# Side-chain replacements in a minibinder against lumazine synthase

## The starting design

The starting design was a 66-residue minibinder that laid two helices against bacterial 6,7-dimethyl-8-ribityllumazine synthase, an enzyme of riboflavin biosynthesis. No binding was measured; every structure and effect described here was predicted.

Target sequence: MTEQVTNSTETAGARIALVTASFNEPVTGLLLEGCRATLLEKGLRQSDLEEYRVPGAWELPLACQKLVNTGRYAAVIALGAVIRGETAHFDFISAECARGLQQVSLDSGVPVAFGVLTTENGEQAMDRADPARKNKGREVALAALAMVALNEEIADVS

Starting binder sequence: GLPPKDRKMADKYLARAREYLEAYRRSGARDEQARDNVLLYLNFLESGFGVKEEVAELRRRLREAS

Backbone model:
Amino acid sequence: MTEQVTNSTETAGARIALVTASFNEPVTGLLLEGCRATLLEKGLRQSDLEEYRVPGAWELPLACQKLVNTGRYAAVIALGAVIRGETAHFDFISAECARGLQQVSLDSGVPVAFGVLTTENGEQAMDRADPARKNKGREVALAALAMVALNEEIADVS
Amino acid sequence: GLPPKDRKMADKYLARAREYLEAYRRSGARDEQARDNVLLYLNFLESGFGVKEEVAELRRRLREAS
């Protein structure tokens, strides 16, 4: 049996950016924990994950646009929380964040996974984000990986 | 069992709530984000875990810091 010696190098296609809003940190921190744990469980190394912070959900579309435009990432994951009652601007912040993130993904062809919770209250947000409960961060990580895999499949068809 | 795992998570959230409460207190009650973060943890501890006595004490300390 021939033993193969490999000097592994990190592939550019494996790298993922995680962009986390600081506003509502108890919620977004749990999203990040669940997301990171899932990516590592699925075989990414910590060095494959590049983590960024923005003030709030409003800043997510621009940050993600800048990151996809670097060409470095197979996917970008946006993590945020908008809770009704925190501001009179809840509806348009939620809508513009979602619209902006989708536009970034459509314009660049790079998957941008939508991990922005929009909820009626903080308890709902915490329950959805908690890795021991709904673990929405896991779902977002799996969606990002599924789109990376789909992009590779589609490229092979070409 | 589930109660021990829930107790462990509740203790983690209580510790984080105390950290934000101290940050709020050190700011002279001016760090509104820290106050909101305390409230997020305390509300979830009460509604999601049924932790009442520790939550009530921390709410009292939050009011006194204000």

On binder helix 1, K12 and R16 formed salt bridges with target E33, and Y20 hydrogen-bonded to target E25. Y13 rested on target L30 and hydrogen-bonded to target D130.

On binder helix 2, N37, L40 and Y41 gathered around target P26, with L40 also reaching target G122 and Y41 target M126. N43 lay against target E123, and F44 covered target M126, D127 and R133. That arginine, on a target loop, also met binder F49 and hydrogen-bonded to the backbone of binder G48.

Each candidate was made from, and compared with, the best design so far, called the incumbent.

## G48->D

Against the target, the G48->D variant was predicted to perform worse than the starting design. The glycine had offered its backbone to target R133. An aspartate might have paired with that arginine, but the candidate could not be placed reliably. Repulsion from nearby target D127 was one possible cause.

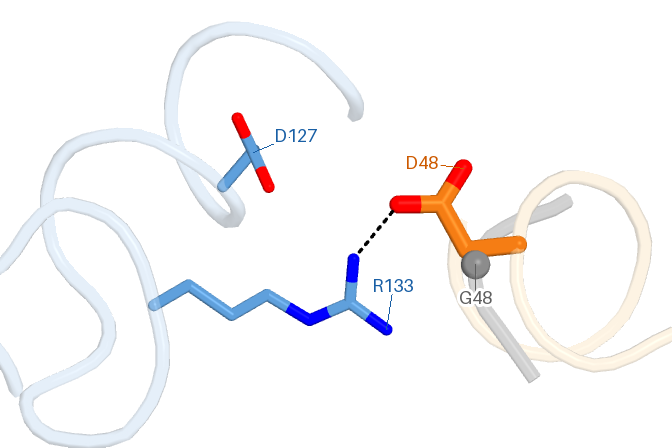
G48->D near target D127 and R133, with the old side chain in gray, the new one in orange and target residues in blue. These views use one predicted model apiece and draw its polar contacts as dashes; only those that persist from model to model count as bonds in the text.

## Y13->L

The Y13->L variant was dropped, with far worse predicted binding. On helix 1, the tyrosine had combined a nonpolar contact at target L30 with a hydrogen bond to target D130. Leucine gave no dependable model of the complex, plausibly because it was shorter and had no polar tip for the aspartate.

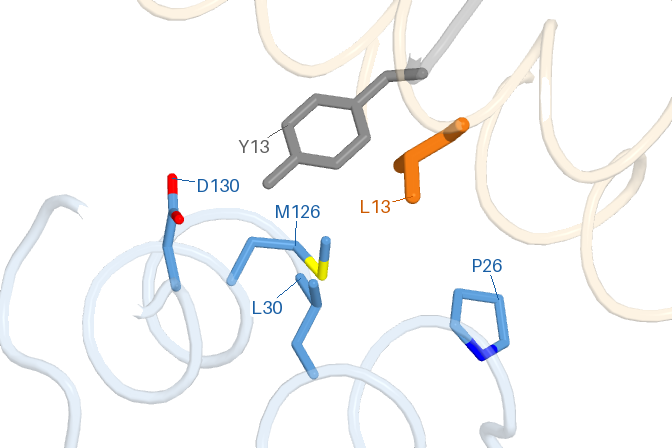
Y13->L with target P26, L30, M126 and D130.

## R16->L

As for R16->L, the binder ended up binding far worse in the prediction. The replacement removed the charge behind one of helix 1's salt bridges to target E33, and the binder's placement became uncertain. Binder K12 apparently could not make up for the loss.

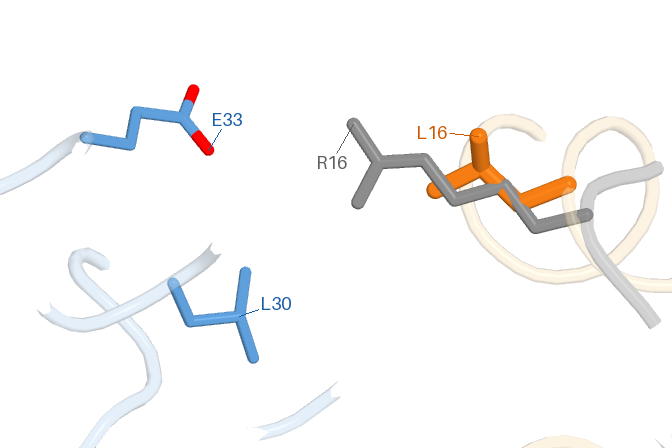
R16->L beside target L30 and E33.

## N43->Y

With N43->Y, binding to the target dropped steeply, per the model. The compact asparagine on helix 2 had lain against target E123, whereas the tyrosine candidate had no well-defined bound arrangement. The ring may have been too bulky for that spot.

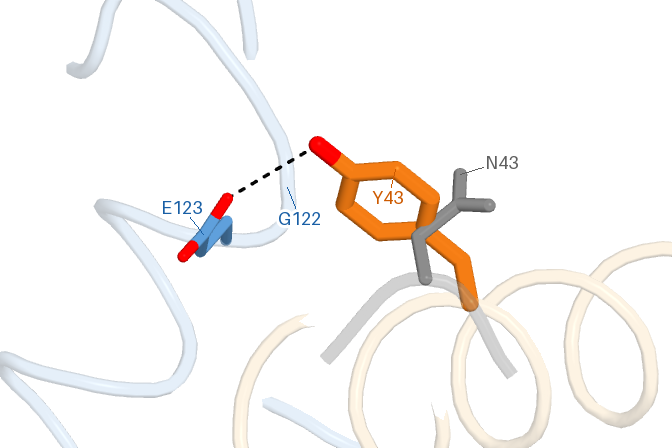
N43->Y beside target G122 and E123.

## N43->A

Against the target, the N43->A variant was computed to perform worse than the incumbent. Alanine removed the amide next to target E123, and this complex too was uncertain. With both a larger and a smaller residue losing ground, the position seemed to suit a medium-sized polar side chain.

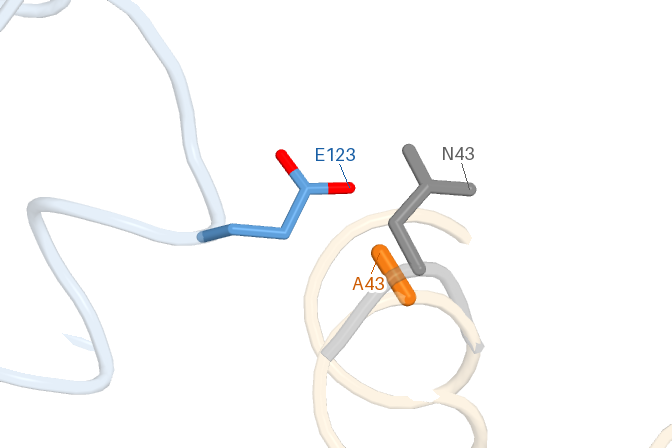
N43->A next to target E123.

## L40->M

The L40->M variant was a keeper, predicted to bind the target far better. Leucine on helix 2 had touched target P26 and G122. Methionine kept P26 and exchanged G122 for target N24, I83 and M126. Its longer, unbranched chain probably followed this largely nonpolar surface more closely than a forked leucine could. This candidate became the incumbent, and M40 was carried forward.

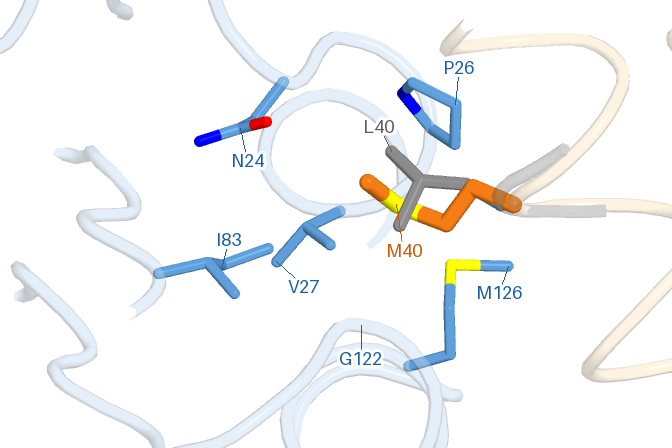
L40->M among target N24, P26, V27, I83, G122 and M126.

## G48->E

As for G48->E, the binder ended up with weaker predicted binding. Where glycine had made a backbone hydrogen bond to target R133, glutamate formed a salt bridge, but it also brought its negative charge close to target D127. Binder K5 lost a contact with target A132 as well. Together with the aspartate result, this suggested that an acid here cost more than the arginine could repay.

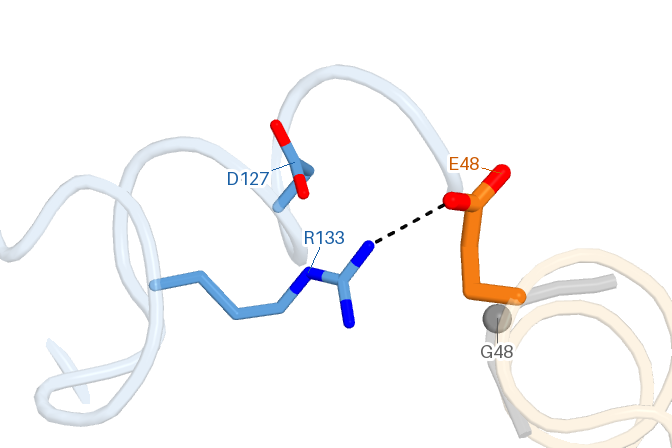
G48->E with target D127 and R133.

## Q33->T

Q33->T was tried, and modelled binding fell sharply. Binder Q33, on helix 2, had only grazed target F23, yet the threonine candidate could not be positioned with confidence. So faint a contact did not explain so large a loss.

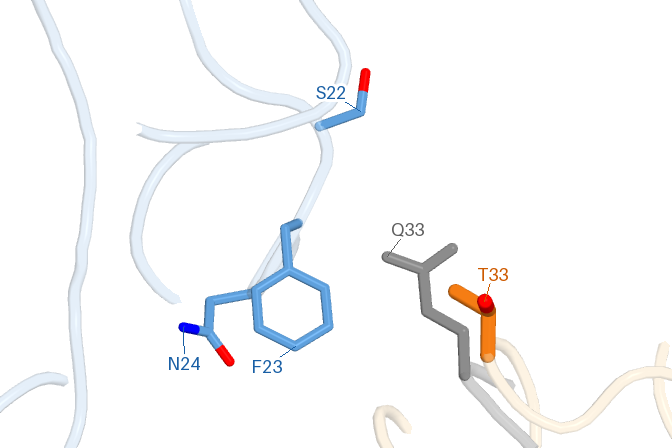
Binder Q33->T near target S22, F23 and N24.

## Q33->H

Against the target, the Q33->H variant was predicted to perform far worse than the incumbent. A ring replaced the flexible amide that had brushed target F23, and again no trustworthy complex emerged. The contacts left the cause open, and the incumbent kept its glutamine.

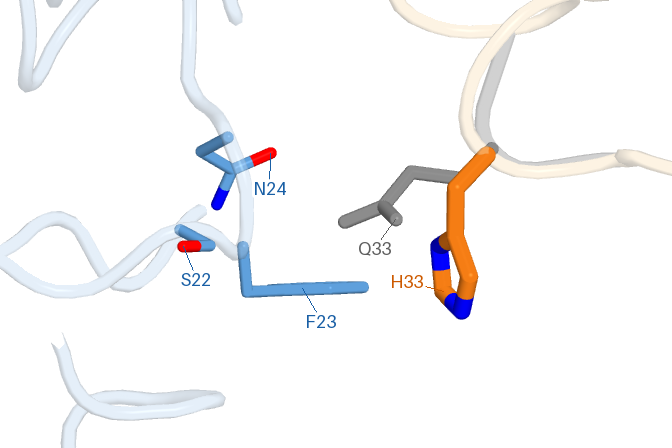
Binder Q33->H near target S22, F23 and N24.

## G48->Y

The G48->Y variant brought no predicted gain or loss. In place of glycine's backbone hydrogen bond, the ring lay against target E123, D127 and R133. Meanwhile, binder K5, N43 and F49 lost their respective contacts with target A132, E123 and R133. The new packing seemed only to offset what was given up, and G48 stayed.

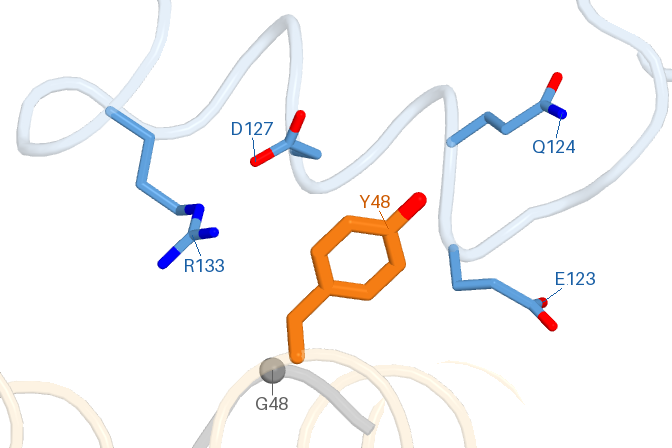
G48->Y with target E123, Q124, D127 and R133.

## K5->F

As for K5->F, the binder ended up far worse in computed binding. Lysine and phenylalanine both touched target A132 from helix 1, so the contacts did not account for the difference. Losing a positive charge near an acidic surface, or exposing a hydrophobic ring to solvent, may have contributed.

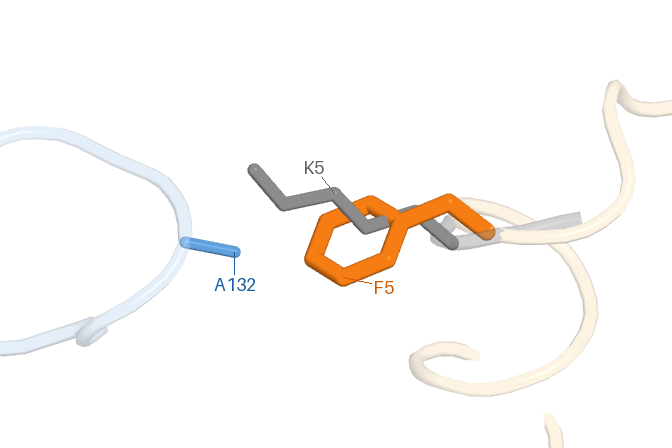
K5->F beside target A132.

## Y13->K

With Y13->K, binding to the target dropped, per the model. Lysine still lay on target L30 and replaced tyrosine's packing and hydrogen bond at target D130 with a salt bridge. Binder F44 gained contact with D130, while binder K5 and N43 lost target A132 and E123, respectively. Taken with the leucine result, this suggested that the site favored a broad ring and a polar tip together.

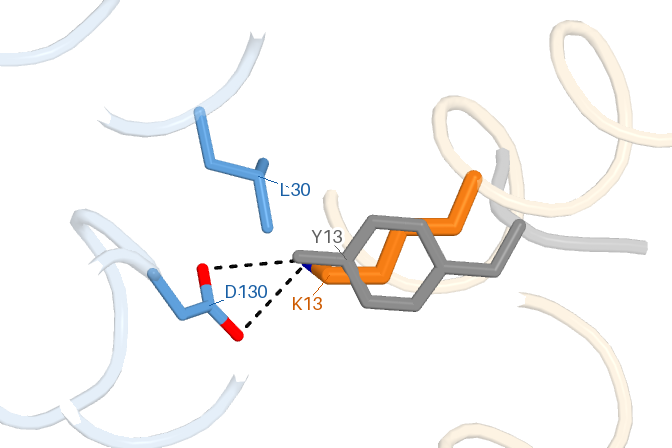
Y13->K with target L30 and D130.

## F44->Y

Against the target, the F44->Y variant was predicted to perform better than the incumbent. The ring on helix 2 stayed on target M126 and D127, gave up its contact with target R133, and gained a hydrogen bond to target D130. The added hydroxyl probably helped by giving that carboxylate a partner while preserving most of the packing. The incumbent became L40->M/F44->Y.

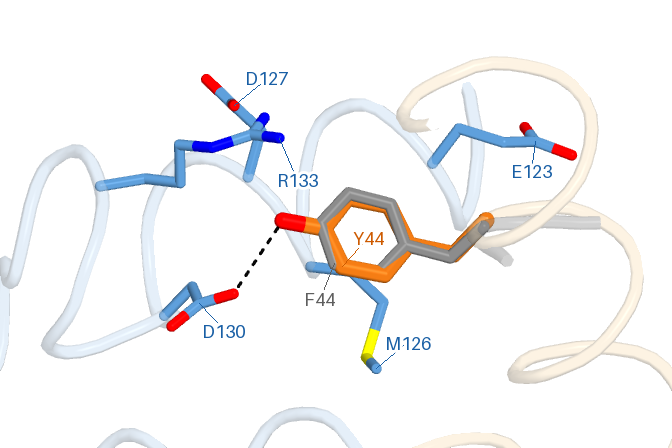
F44->Y among target E123, M126, D127, D130 and R133.

## Y44->L

The Y44->L variant was discarded, as it was expected to bind far worse. Leucine had neither the flat ring that covered target M126 and D127 nor the hydroxyl for target D130, and no reliable placement was found. Since phenylalanine had supported the interface without a hydroxyl, the missing ring was likely an important part of the loss.

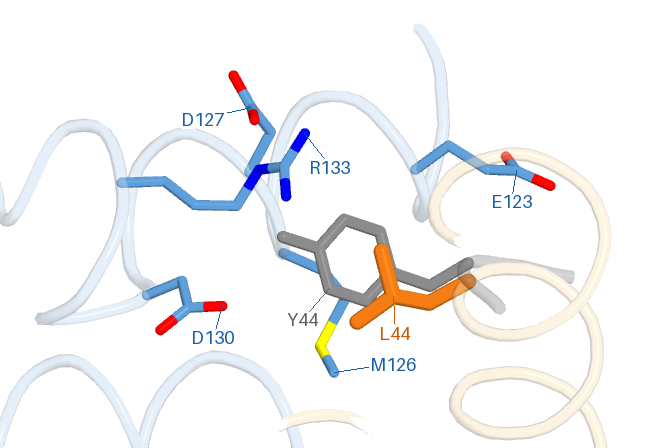
Y44->L among target E123, M126, D127, D130 and R133.

## M40->Q

As for M40->Q, the binder ended up binding worse in the model. Glutamine retained target P26 and M126 but lost methionine's contact with target N24. A new hydrogen bond from binder Q33 to the backbone of target S22 did not compensate. The two side chains have similar reach, so the polar amide was probably a poorer match for the target's proline and methionine.

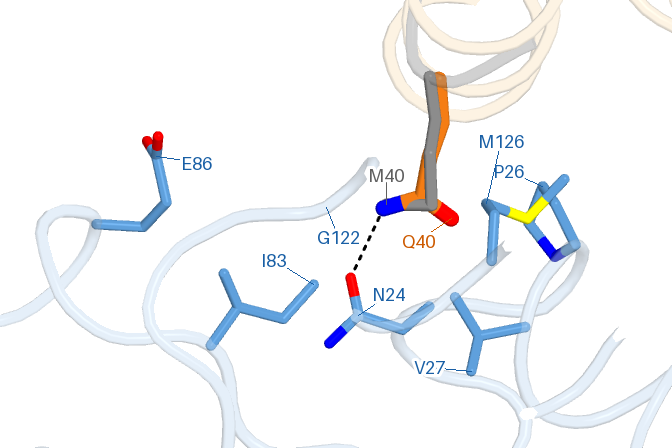
M40->Q with target residues including N24, P26, I83 and M126.

## F49->Y

F49->Y was tried, and predicted binding rose. The ring on helix 2 remained against target R133 and now hydrogen-bonded to both that arginine and target D130. Binder D6 also gained a salt bridge with R133. A hydroxyl can both donate and accept hydrogen bonds, which probably suited this loop of opposite charges. The replacement joined M40 and Y44 in the incumbent.

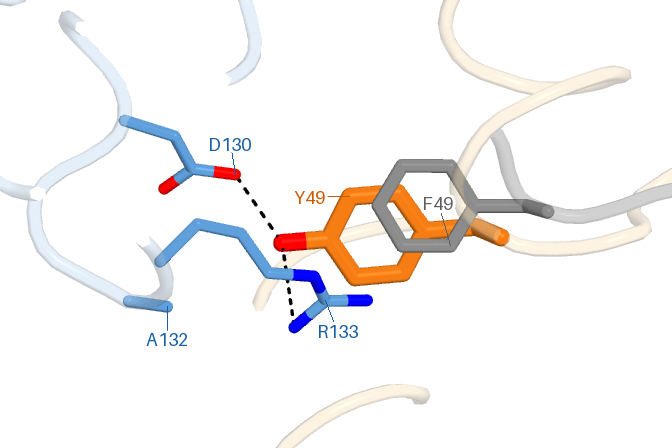
F49->Y beside target D130, A132 and R133.

## Q33->S

Against the target, the Q33->S variant was computed to perform on par with the incumbent. Glutamine had skimmed target S22, F23 and N24, while serine made no lasting contact. Those light touches therefore looked dispensable. The earlier threonine and histidine losses may instead have reflected a branched or ring-shaped side chain fitting poorly in the helix, although they came from an earlier incumbent. Q33 was retained.

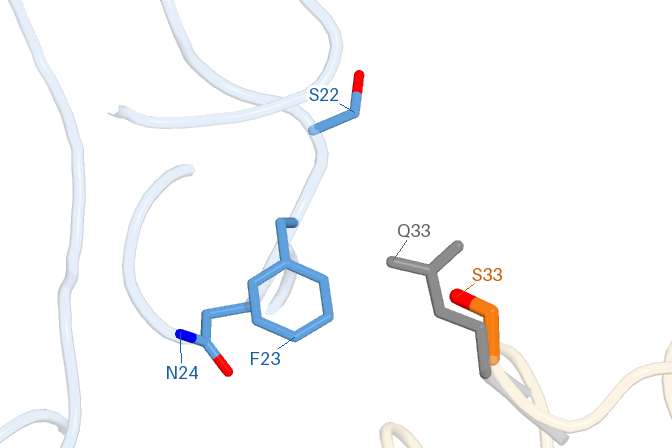
Binder Q33->S near target S22, F23 and N24.

## L2->M

The L2->M variant showed neither gain nor loss in predicted binding. Neither side chain engaged the target consistently from this binder loop. Binder K5 picked up a contact with target A132 to no evident benefit, and the replacement was not carried forward.

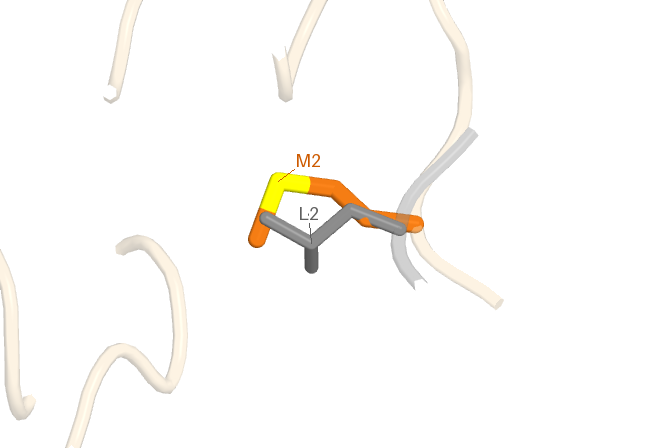
L2->M, with no target residue close enough to be drawn.

## The final design

The best design overall was L40->M/F44->Y/F49->Y. It was predicted to bind far better than the start, and its interface was modelled with confidence.

Final binder sequence: GLPPKDRKMADKYLARAREYLEAYRRSGARDEQARDNVLMYLNYLESGYGVKEEVAELRRRLREAS

All three replacements lay on helix 2. M40 rested on target P26 and M126, although its earlier contacts with target N24 and I83 did not persist in this model. Binder Y13, Y44 and Y49 converged on target D130. Binder N43 hydrogen-bonded to target E123, and binder M9 touched target A132.

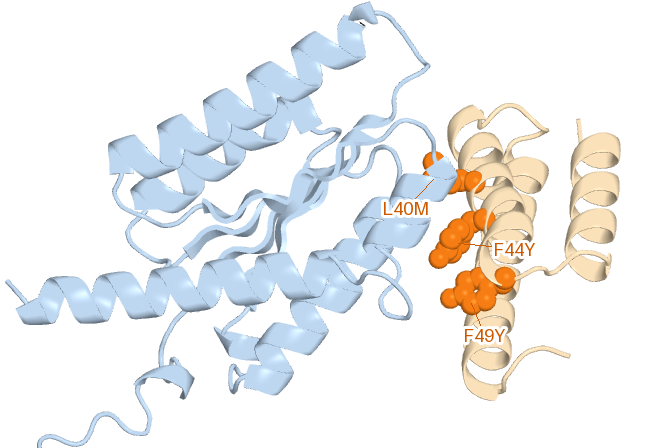
The final complex, with the target in pale blue, the binder in pale orange and side chains that differ from the start as orange spheres.

## What this target wanted from a binder

The predictions favored a flexible, nonpolar side chain at binder position 40 against target P26 and M126, where methionine outranked leucine and glutamine. Around target D130 and R133, they favored tyrosines at binder positions 13, 44 and 49, each supplying a ring for packing and a hydroxyl for hydrogen bonding. The preferred design also kept positive charges at 12 and 16 facing target E33, an acid at 6 facing target R133, and asparagine at 43. Binder Y20, N37 and Y41 held contacts too, but, like D6 and K12, were never varied.

The predictions disfavored removing the ring at binder position 13 or 44, losing the charge at 16, and placing an acid at 48 near target D127. They also went against tyrosine or alanine at 43, phenylalanine at 5, and threonine or histidine at 33, so even lightly engaged positions were not free to change. Overall, they favored conservative replacements that kept most of the existing packing and added reach or a well-placed hydroxyl.